# Shaping a nanobody interface on a Dabb family protein

The target is a protein of the Dabb (dimeric alpha-beta barrel) family from Bacteroidota, and the sequence used here may represent only one domain of it.

Target sequence: MVIFNLPYQEGSVEARTFLEDGTRILTAIPVVRNFQAFKQVSKKNDFQYGFSMVFANQDDYDIYNQHPDHVAFVQERWLKEVTDFLEIDLNRHH

The binder is a nanobody, a single antibody variable domain whose binding loops are CDR1, CDR2 and CDR3.

Starting sequence: QVQLQESGGGLVQAGGSLRLSCAASGRTGSLYSIGWFRQAPGKEREFVAAINLFVSGINYADSVKGRFTISRDNAKNTVYLQMNSLKPEDTAVYYCAASNKDLTLELVKYWGQGTQVTVSS

Folding the sequences together gives this model.
Amino acid sequence: MVIFNLPYQEGSVEARTFLEDGTRILTAIPVVRNFQAFKQVSKKNDFQYGFSMVFANQDDYDIYNQHPDHVAFVQERWLKEVTDFLEIDLNRHH
Amino acid sequence: QVQLQESGGGLVQAGGSLRLSCAASGRTGSLYSIGWFRQAPGKEREFVAAINLFVSGINYADSVKGRFTISRDNAKNTVYLQMNSLKPEDTAVYYCAASNKDLTLELVKYWGQGTQVTVSS
């Protein structure tokens, strides 16, 4: 899961386009499961949005990190548009 | 926010090897890249190597390609620089550096304190 900020006003075309493009591109990657885009609503931090996804195991996460479409999205969109972020990776507690 | 602590510097003869470590602590989930710069006496700080933390990517300066290897241990939030075939011109203070973007001198957000590497002939 990653929470992040954009430089656009909330509800702007630019903000909506980024979230829609991220959803479309990252959901199409086969190892990505249960992709969701969120508005972050806690008053305990200053992040605006979140992307959540699930991987079957560490190997699938590594495939995602190397996947050309993920790399291209990060280089062409994420690094240019995202102003601040925090990655949070979770395993199920058994 | 993020603290970086280097270790592993020292004195070594030319042709020898050293392994530098950089332990990252604090809000490390905000980092995109982590790596190494170095500064020799009387010279500007220069890029050495970088590793990307959530897309696979490794970059080296041309002067160290084939001799230096950057790696990371995800379990320990630690990045390593394995330096082989060391030359006297590799003598410098080595700095761990981190950014929320690509690791370039102007985009570094966090610096370590530095560790001295001295390569004798």

The site on the target has a helical part (Asn65, Gln66, His70, Val71, Val74, Gln75, Trp78 and Leu79), linked through the loop residue Val82 to a strand running from Thr83 to Glu87. Residues are numbered sequentially along each chain, not by an antibody scheme. All structures and binding effects described here are computed, and would need confirming by experiment.

In the starting model, the binder's CDR1 lies along the strand. Arg27 rests against target Leu86, Gly29 makes a backbone-to-backbone hydrogen bond with target Glu87, and Tyr32 contacts target Val74, Leu79 and Phe85. In CDR2, Phe54 meets target Trp78, Phe85 and Glu87, while Val55 and Ser56 face the helical part. In CDR3, Lys101 hydrogen-bonds to the backbone of target Leu79. Each round edits the running best, initially this design, and only improvements are carried forward.

## CDR1 between helix and strand

Round 1 makes the edit p.Tyr32Lys, and against the target this form is predicted to perform far worse than the running best. The tyrosine lies against target Val74, Leu79 and Phe85, whereas the lysine variant cannot be placed reliably on the target. A flexible, charged side chain is probably a poor substitute for a broad ring on this nonpolar patch.

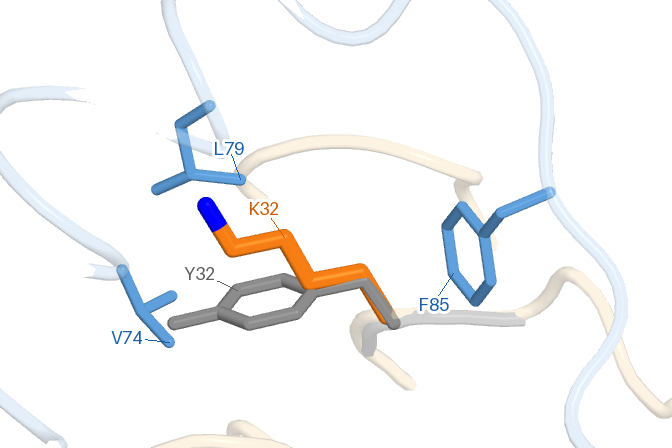
The p.Tyr32Lys variant laid onto the earlier pose, with the old side chain in gray, the new one in orange and target Val74, Leu79 and Phe85 in blue. Dashes in these pictures mark polar contacts in a single prediction; the description keeps to bonds found in a majority of the models.

Round 2 combines p.Gly29Lys with p.Asn100Met; predicted binding is greatly diminished. Beforehand, Gly29 pairs with the backbone of target Glu87, and Asn100 of CDR3 only grazes target Thr83 and Phe85. Afterwards no dependable arrangement of the complex emerges, and this round alone cannot assign the loss to either edit.

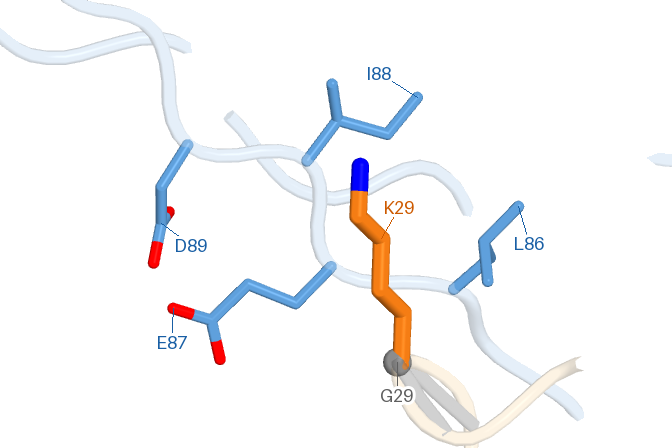
The p.Gly29Lys edit laid onto the earlier pose, beside target Leu86, Glu87, Ile88 and Asp89.

## The loops around target Trp78, Leu79 and Glu87

In round 3, the complex formed with the binder bearing p.Phe54Trp is predicted to be far tighter than with the running best. Tryptophan keeps the contacts with target Trp78 and Phe85, reaches target Val2, and hydrogen-bonds to target Glu87, which phenylalanine merely leans on. Its larger ring system and NH donor plausibly suit a nonpolar surface bordered by a carboxylate. Although binder Tyr32 loses contact with target Phe85, and binder Val55 with target His70, the edit is carried forward.

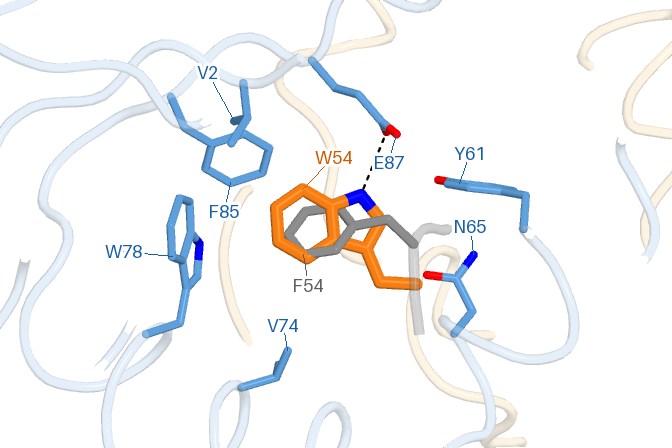
The p.Phe54Trp edit among target residues including Val2, Trp78, Phe85 and Glu87.

Once p.Asn52Glu and p.Asp102Leu are introduced in round 4, the binder is expected to bind more tightly. Position 52 in CDR2 has no consistent target contact before or after. In CDR3, Leu102 settles against target Leu79, which the aspartate hardly reaches, and binder Tyr32 regains target Phe85. Matching one leucine with another is an appealing explanation, but neither edit is tested alone. Both join the running best.

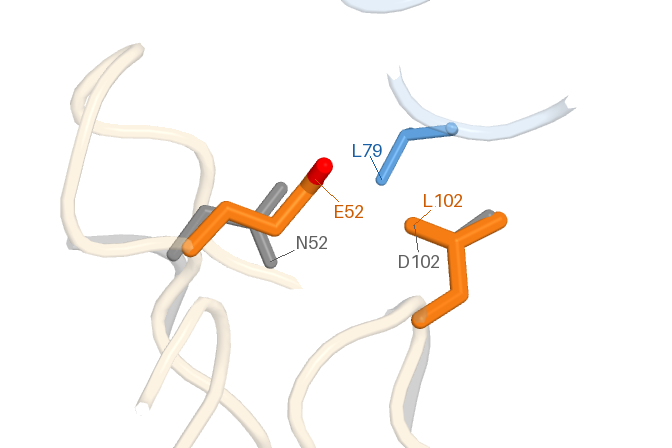
The p.Asp102Leu and p.Asn52Glu edits, shown with target Leu79.

Round 5 examines p.Gly29Leu, and the computed result is a large loss of binding relative to the running best. Glycine lies backbone to backbone with target Glu87, while the leucine variant has no trustworthy placement. Such a close approach may leave little room for a side chain, or may require a loop shape that glycine adopts most easily.

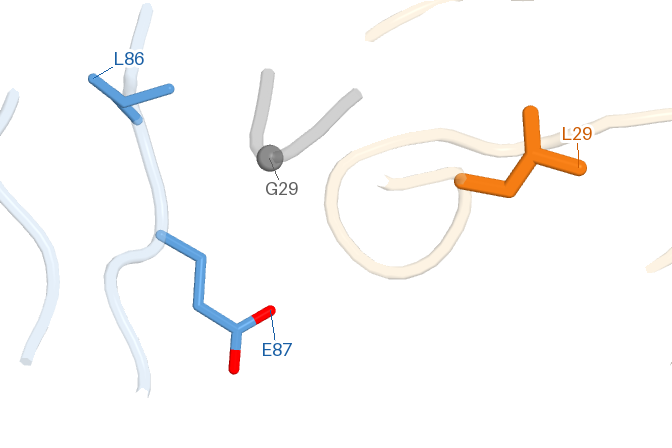
The p.Gly29Leu variant laid onto the earlier pose, beside target Leu86 and Glu87.

In round 6, the p.Trp54His form is predicted to perform worse against the target than the running best. Histidine retains the hydrogen bond to target Glu87 and the contact with Phe85. It gives up target Val2 and Trp78, along with a hydrogen bond that the Trp54 backbone now makes to target Asn65. The bond to Glu87 therefore seems insufficient when the ring is smaller and more polar.

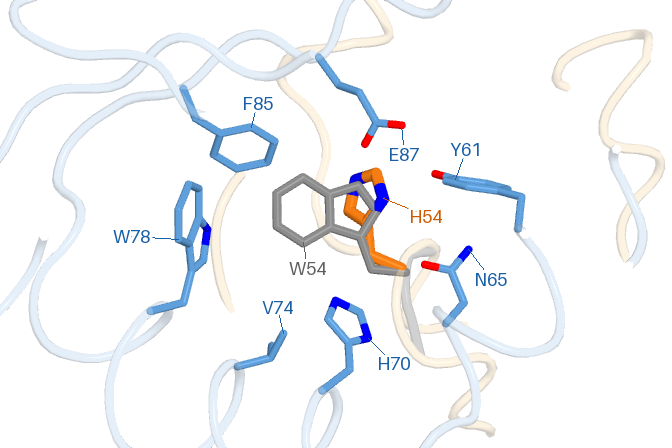
The p.Trp54His edit among target residues including Asn65, Trp78, Phe85 and Glu87.

## CDR2 on the helical face

Round 7 introduces p.Val55Ile, and the modelled complex is likely tighter than with the running best. Valine at this stage touches target Val71 and Val74. Isoleucine keeps both, extends to target Gln75 and hydrogen-bonds through its backbone to target Gln66, while binder Trp54 loses its bond to target Asn65. The extra carbon probably lets the side chain cover more of the helix, and the edit is retained.

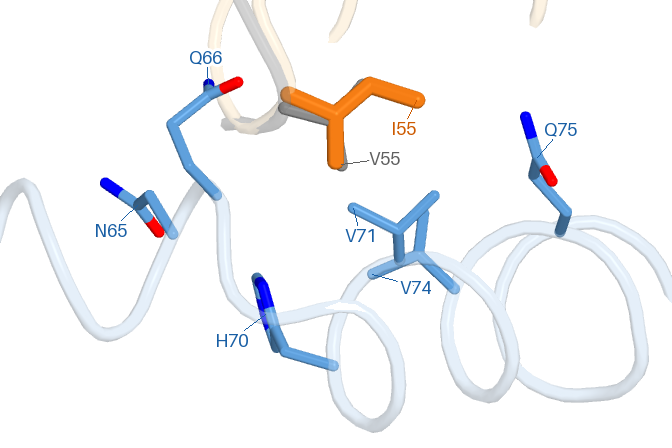
The p.Val55Ile edit facing target residues including Gln66, Val71, Val74 and Gln75.

Round 8 tests p.Ser56Gln; predicted binding is essentially preserved. Serine only brushes target Gln66, whereas glutamine lies against it and forms a hydrogen bond. Binder Trp54 also picks up target Val2, a contact that comes and goes between models. The new polar interaction may only repay the cost of displacing water and ordering a longer side chain. Ser56 stays.

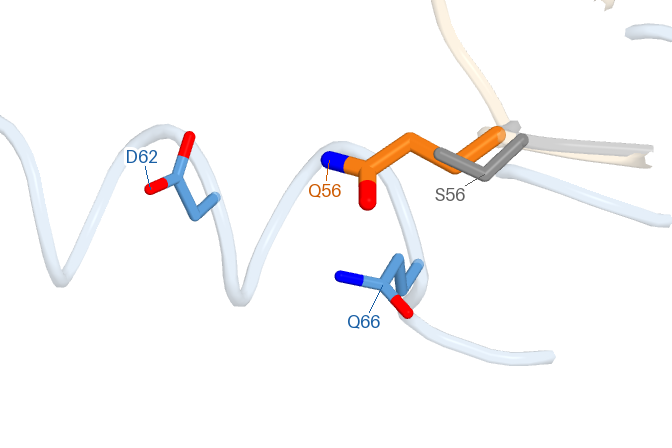
The p.Ser56Gln edit near target Asp62 and Gln66.

## The strand backbone and the neighbouring helix

With p.Gly29Glu in place in round 9, the binder is expected to bind far more loosely. The backbone hydrogen bond to target Glu87 survives, the new side chain touches target Leu86, and binder Trp54 gains target Val2. However, binder Ile55 loses target Val74 and Gln75, suggesting that accommodating a side chain in CDR1 disturbs the fit of CDR2. Repulsion from target Glu87 could add to the cost.

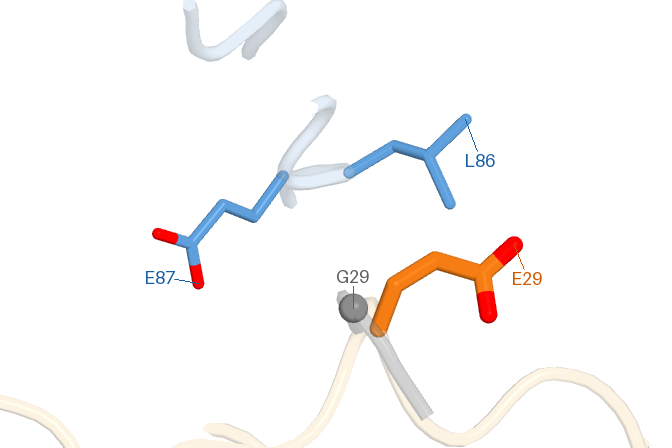
The p.Gly29Glu edit beside target Leu86 and Glu87.

Round 10 examines p.Gly29Ser, and the result is a predicted loss relative to the running best, though a milder one than with glutamate. Serine keeps the backbone pairing with target Glu87, rests against that residue and adds a side-chain hydrogen bond to its backbone. Again Trp54 gains target Val2 while Ile55 loses target Val74 and Gln75. Since a small, neutral residue has this effect too, charge alone is unlikely to explain the preference for glycine.

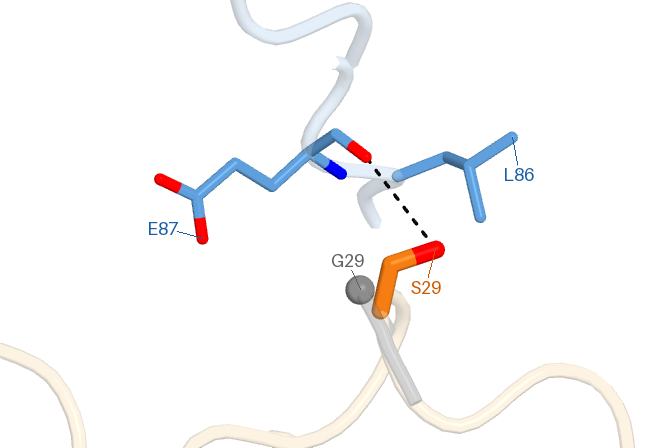
The p.Gly29Ser edit beside target Leu86 and Glu87.

In round 11, the p.Ile55Leu form is computed to perform on a par with the running best. Leucine covers the same target residues, Val71, Val74 and Gln75, without the backbone hydrogen bond to Gln66. This suggests that nonpolar reach matters more here than that bond or the position of the branch. Ile55 is kept.

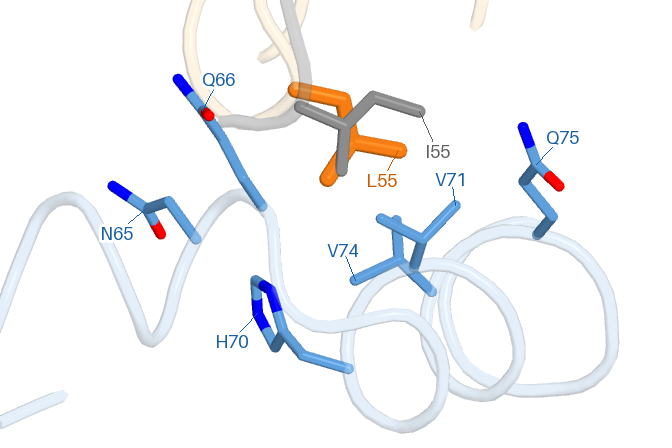
The p.Ile55Leu edit facing target residues including Gln66, Val71, Val74 and Gln75.

## The surface around target Val74 and Phe85

Round 12 makes the edit p.Tyr32Val; predicted binding is sharply diminished. Tyrosine spans target Val74, Leu79 and Phe85, but the valine variant finds no reliable position on the target. Read alongside the lysine result, this implies that neither length nor nonpolar character is enough, and that the breadth of the ring may be needed to bridge helix and strand.

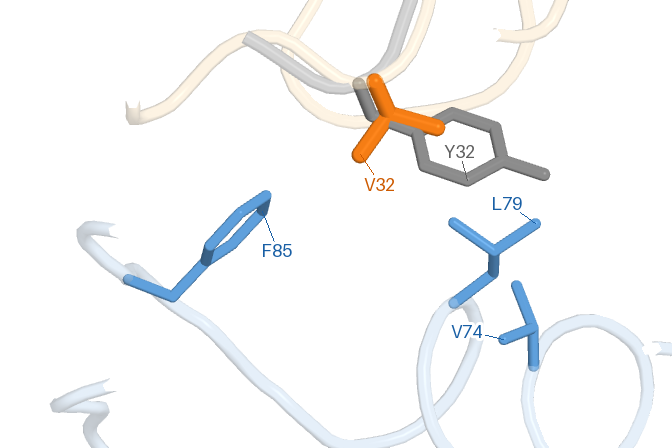
The p.Tyr32Val variant laid onto the earlier pose, with target Val74, Leu79 and Phe85.

In round 13, the modelled complex bearing p.Trp54Met is likely about as tight as that of the running best, which remains unchanged. Tryptophan now contacts target Val74, Trp78 and Phe85, and methionine preserves these contacts without the hydrogen bond to Glu87. Elsewhere, binder Ser56 gains target Gln66 and Ile55 loses target Gln75. Together with the histidine result, this points to nonpolar fit as more important than the hydrogen bond. The contacts do not fully explain why phenylalanine, also nonpolar, trails tryptophan so far in round 3.

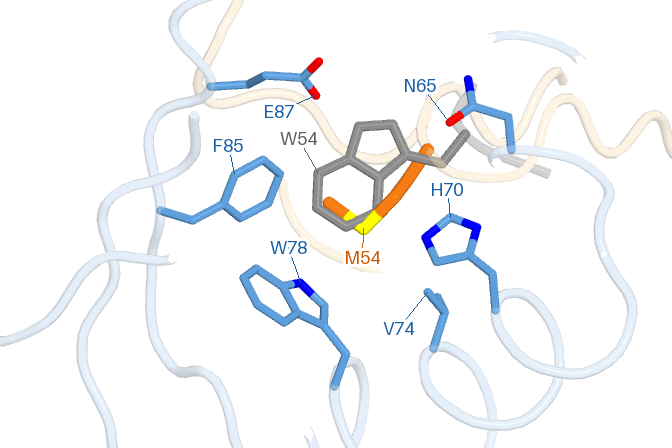
The p.Trp54Met edit among target residues including Val74, Trp78, Phe85 and Glu87.

## The CDR1 and CDR3 flanks

Once p.Arg27Tyr and p.Leu31Gln are made together in round 14, the binder is predicted to bind far more loosely. In the running best, Arg27 rests on target Leu86 and Leu31 skims target Phe85. The variant yields no credible bound arrangement. Either edit might unsettle CDR1, but their effects cannot be separated.

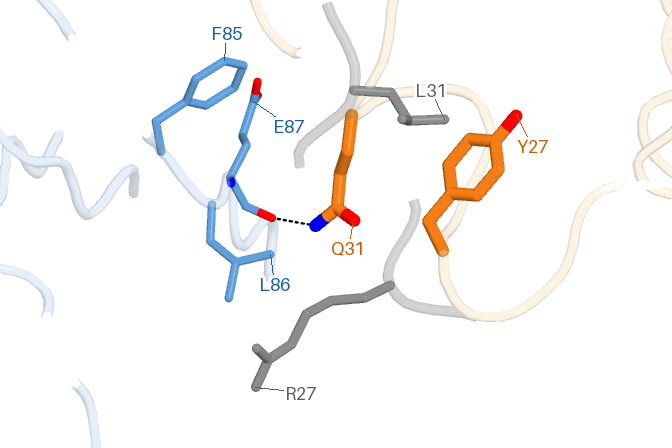
The p.Arg27Tyr and p.Leu31Gln edits laid onto the earlier pose, with target Phe85, Leu86 and Glu87.

Round 15 examines p.Leu102Trp, and the computed result is parity with the running best. Tryptophan contacts target Leu79 just as leucine does, while binder Ile55 loses target Val74. The added bulk finds no further partner and appears to offer no net benefit, so Leu102 remains.

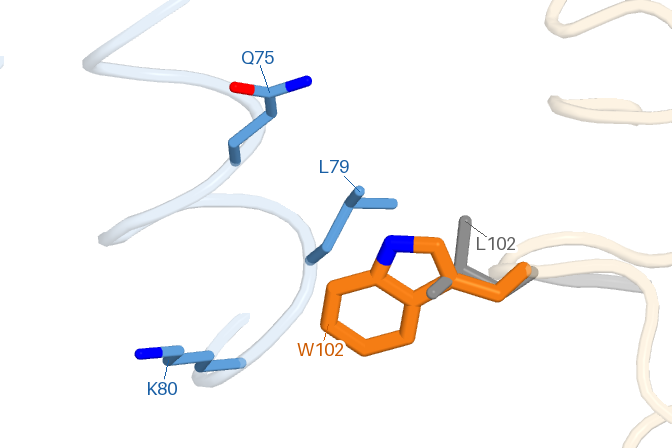
The p.Leu102Trp edit near target Gln75, Leu79 and Lys80.

In round 16, the p.Arg27Ile form is predicted to perform about as well as the running best. Isoleucine scarcely reaches target Leu86, against which arginine lies, so that contact and the positive charge both seem dispensable. The edit is not carried forward.

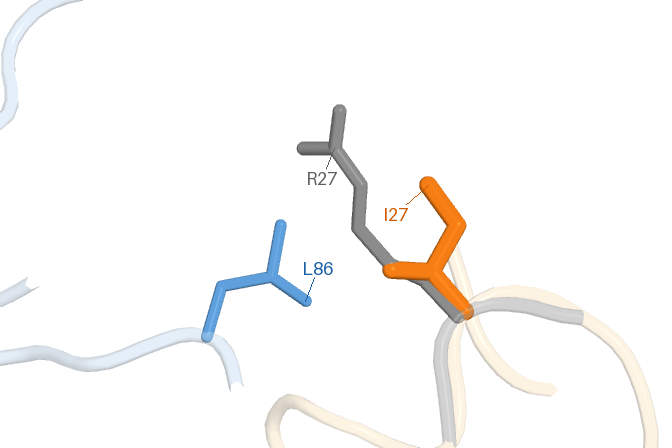
The p.Arg27Ile edit beside target Leu86.

Round 17 pairs p.Gly29Lys with p.Leu102Val; predicted binding is greatly diminished. Lys29 keeps the backbone bond to target Glu87, lies against that residue and forms a salt bridge with target Asp89. Binder Trp54 gains target Val2 and Ser56 hydrogen-bonds to target Gln66, but the shorter Val102 nearly loses target Leu79. The contacts, mostly gains, do not readily explain so large a loss. Replacing Gly29 is a plausible cause given the earlier rounds, although weaker packing at position 102 may contribute.

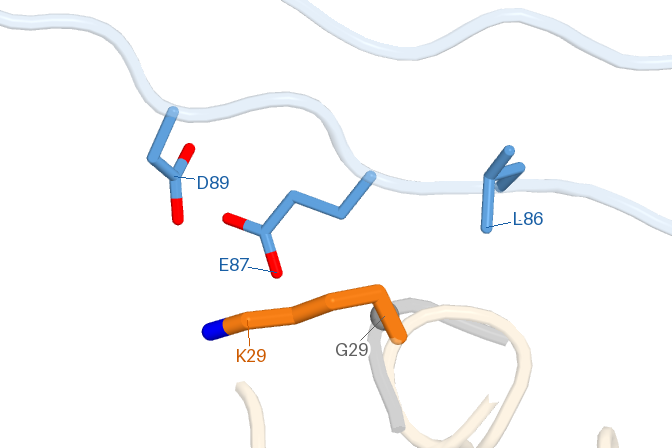
The p.Gly29Lys edit beside target Leu86, Glu87 and Asp89.

In round 18, the modelled complex bearing p.Leu31Trp is likely looser than with the running best. Both side chains make only glancing contact with target Phe85, and binder Ser30 gains a hydrogen bond to that residue's backbone. These contacts do not account for the decline, and Leu31 is retained.

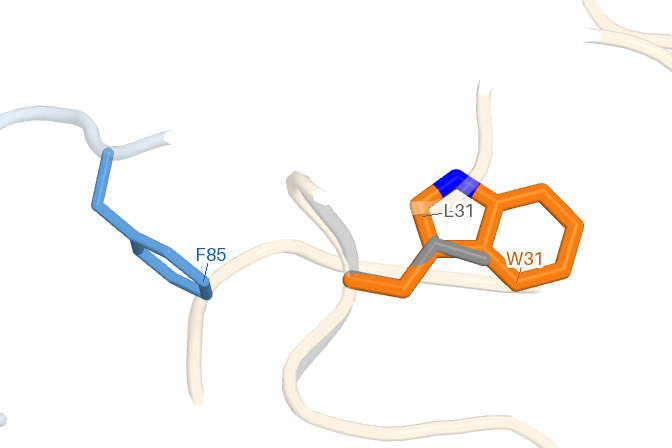
The p.Leu31Trp edit near target Phe85.

## The interface as a whole

The best design overall is the one reached in round 7, carrying p.Asn52Glu, p.Phe54Trp, p.Val55Ile and p.Asp102Leu. It is predicted to bind far better than the starting design. Its interface is modelled with confidence, and also includes a hydrogen bond from binder Asn100 to the backbone of target Thr83.

Final sequence: QVQLQESGGGLVQAGGSLRLSCAASGRTGSLYSIGWFRQAPGKEREFVAAIELWISGINYADSVKGRFTISRDNAKNTVYLQMNSLKPEDTAVYYCAASNKLLTLELVKYWGQGTQVTVSS

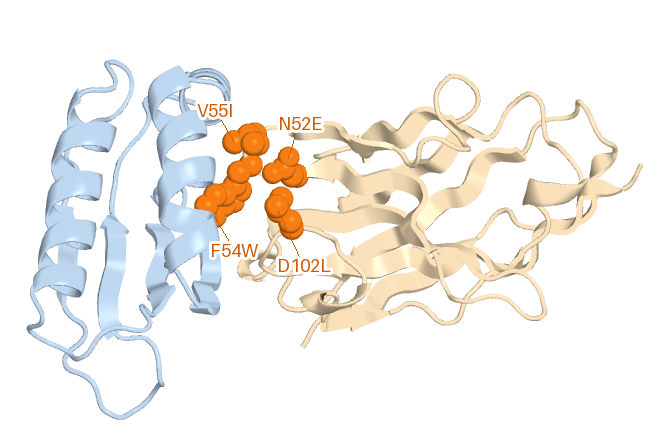
The final complex, with the target in pale blue, the binder in pale orange and the side chains that differ from the start as orange spheres.

The predictions favor a binder that pairs closely with the target's strand while covering the nonpolar surface beside it. In CDR1, that means glycine at position 29, against the backbone of target Glu87, and tyrosine at 32, across target Val74, Leu79 and Phe85. In CDR2, they favor tryptophan or methionine at 54, against target Trp78 and Phe85, and isoleucine or leucine at 55, along target Val71, Val74 and Gln75. Leucine and tryptophan serve about equally at 102, against target Leu79, although the gain with Leu102 is seen only together with Glu52. Positions 27 and 56 each tolerate the one substitution tested alone.

The predictions disfavor every replacement tried for Gly29, lysine or valine at 32, histidine or the original phenylalanine at 54, and tryptophan at 31, as well as the combination of Tyr27 and Gln31. On this target, they favor preserving the backbone fit and nonpolar packing over adding hydrogen bonds or salt bridges at their expense.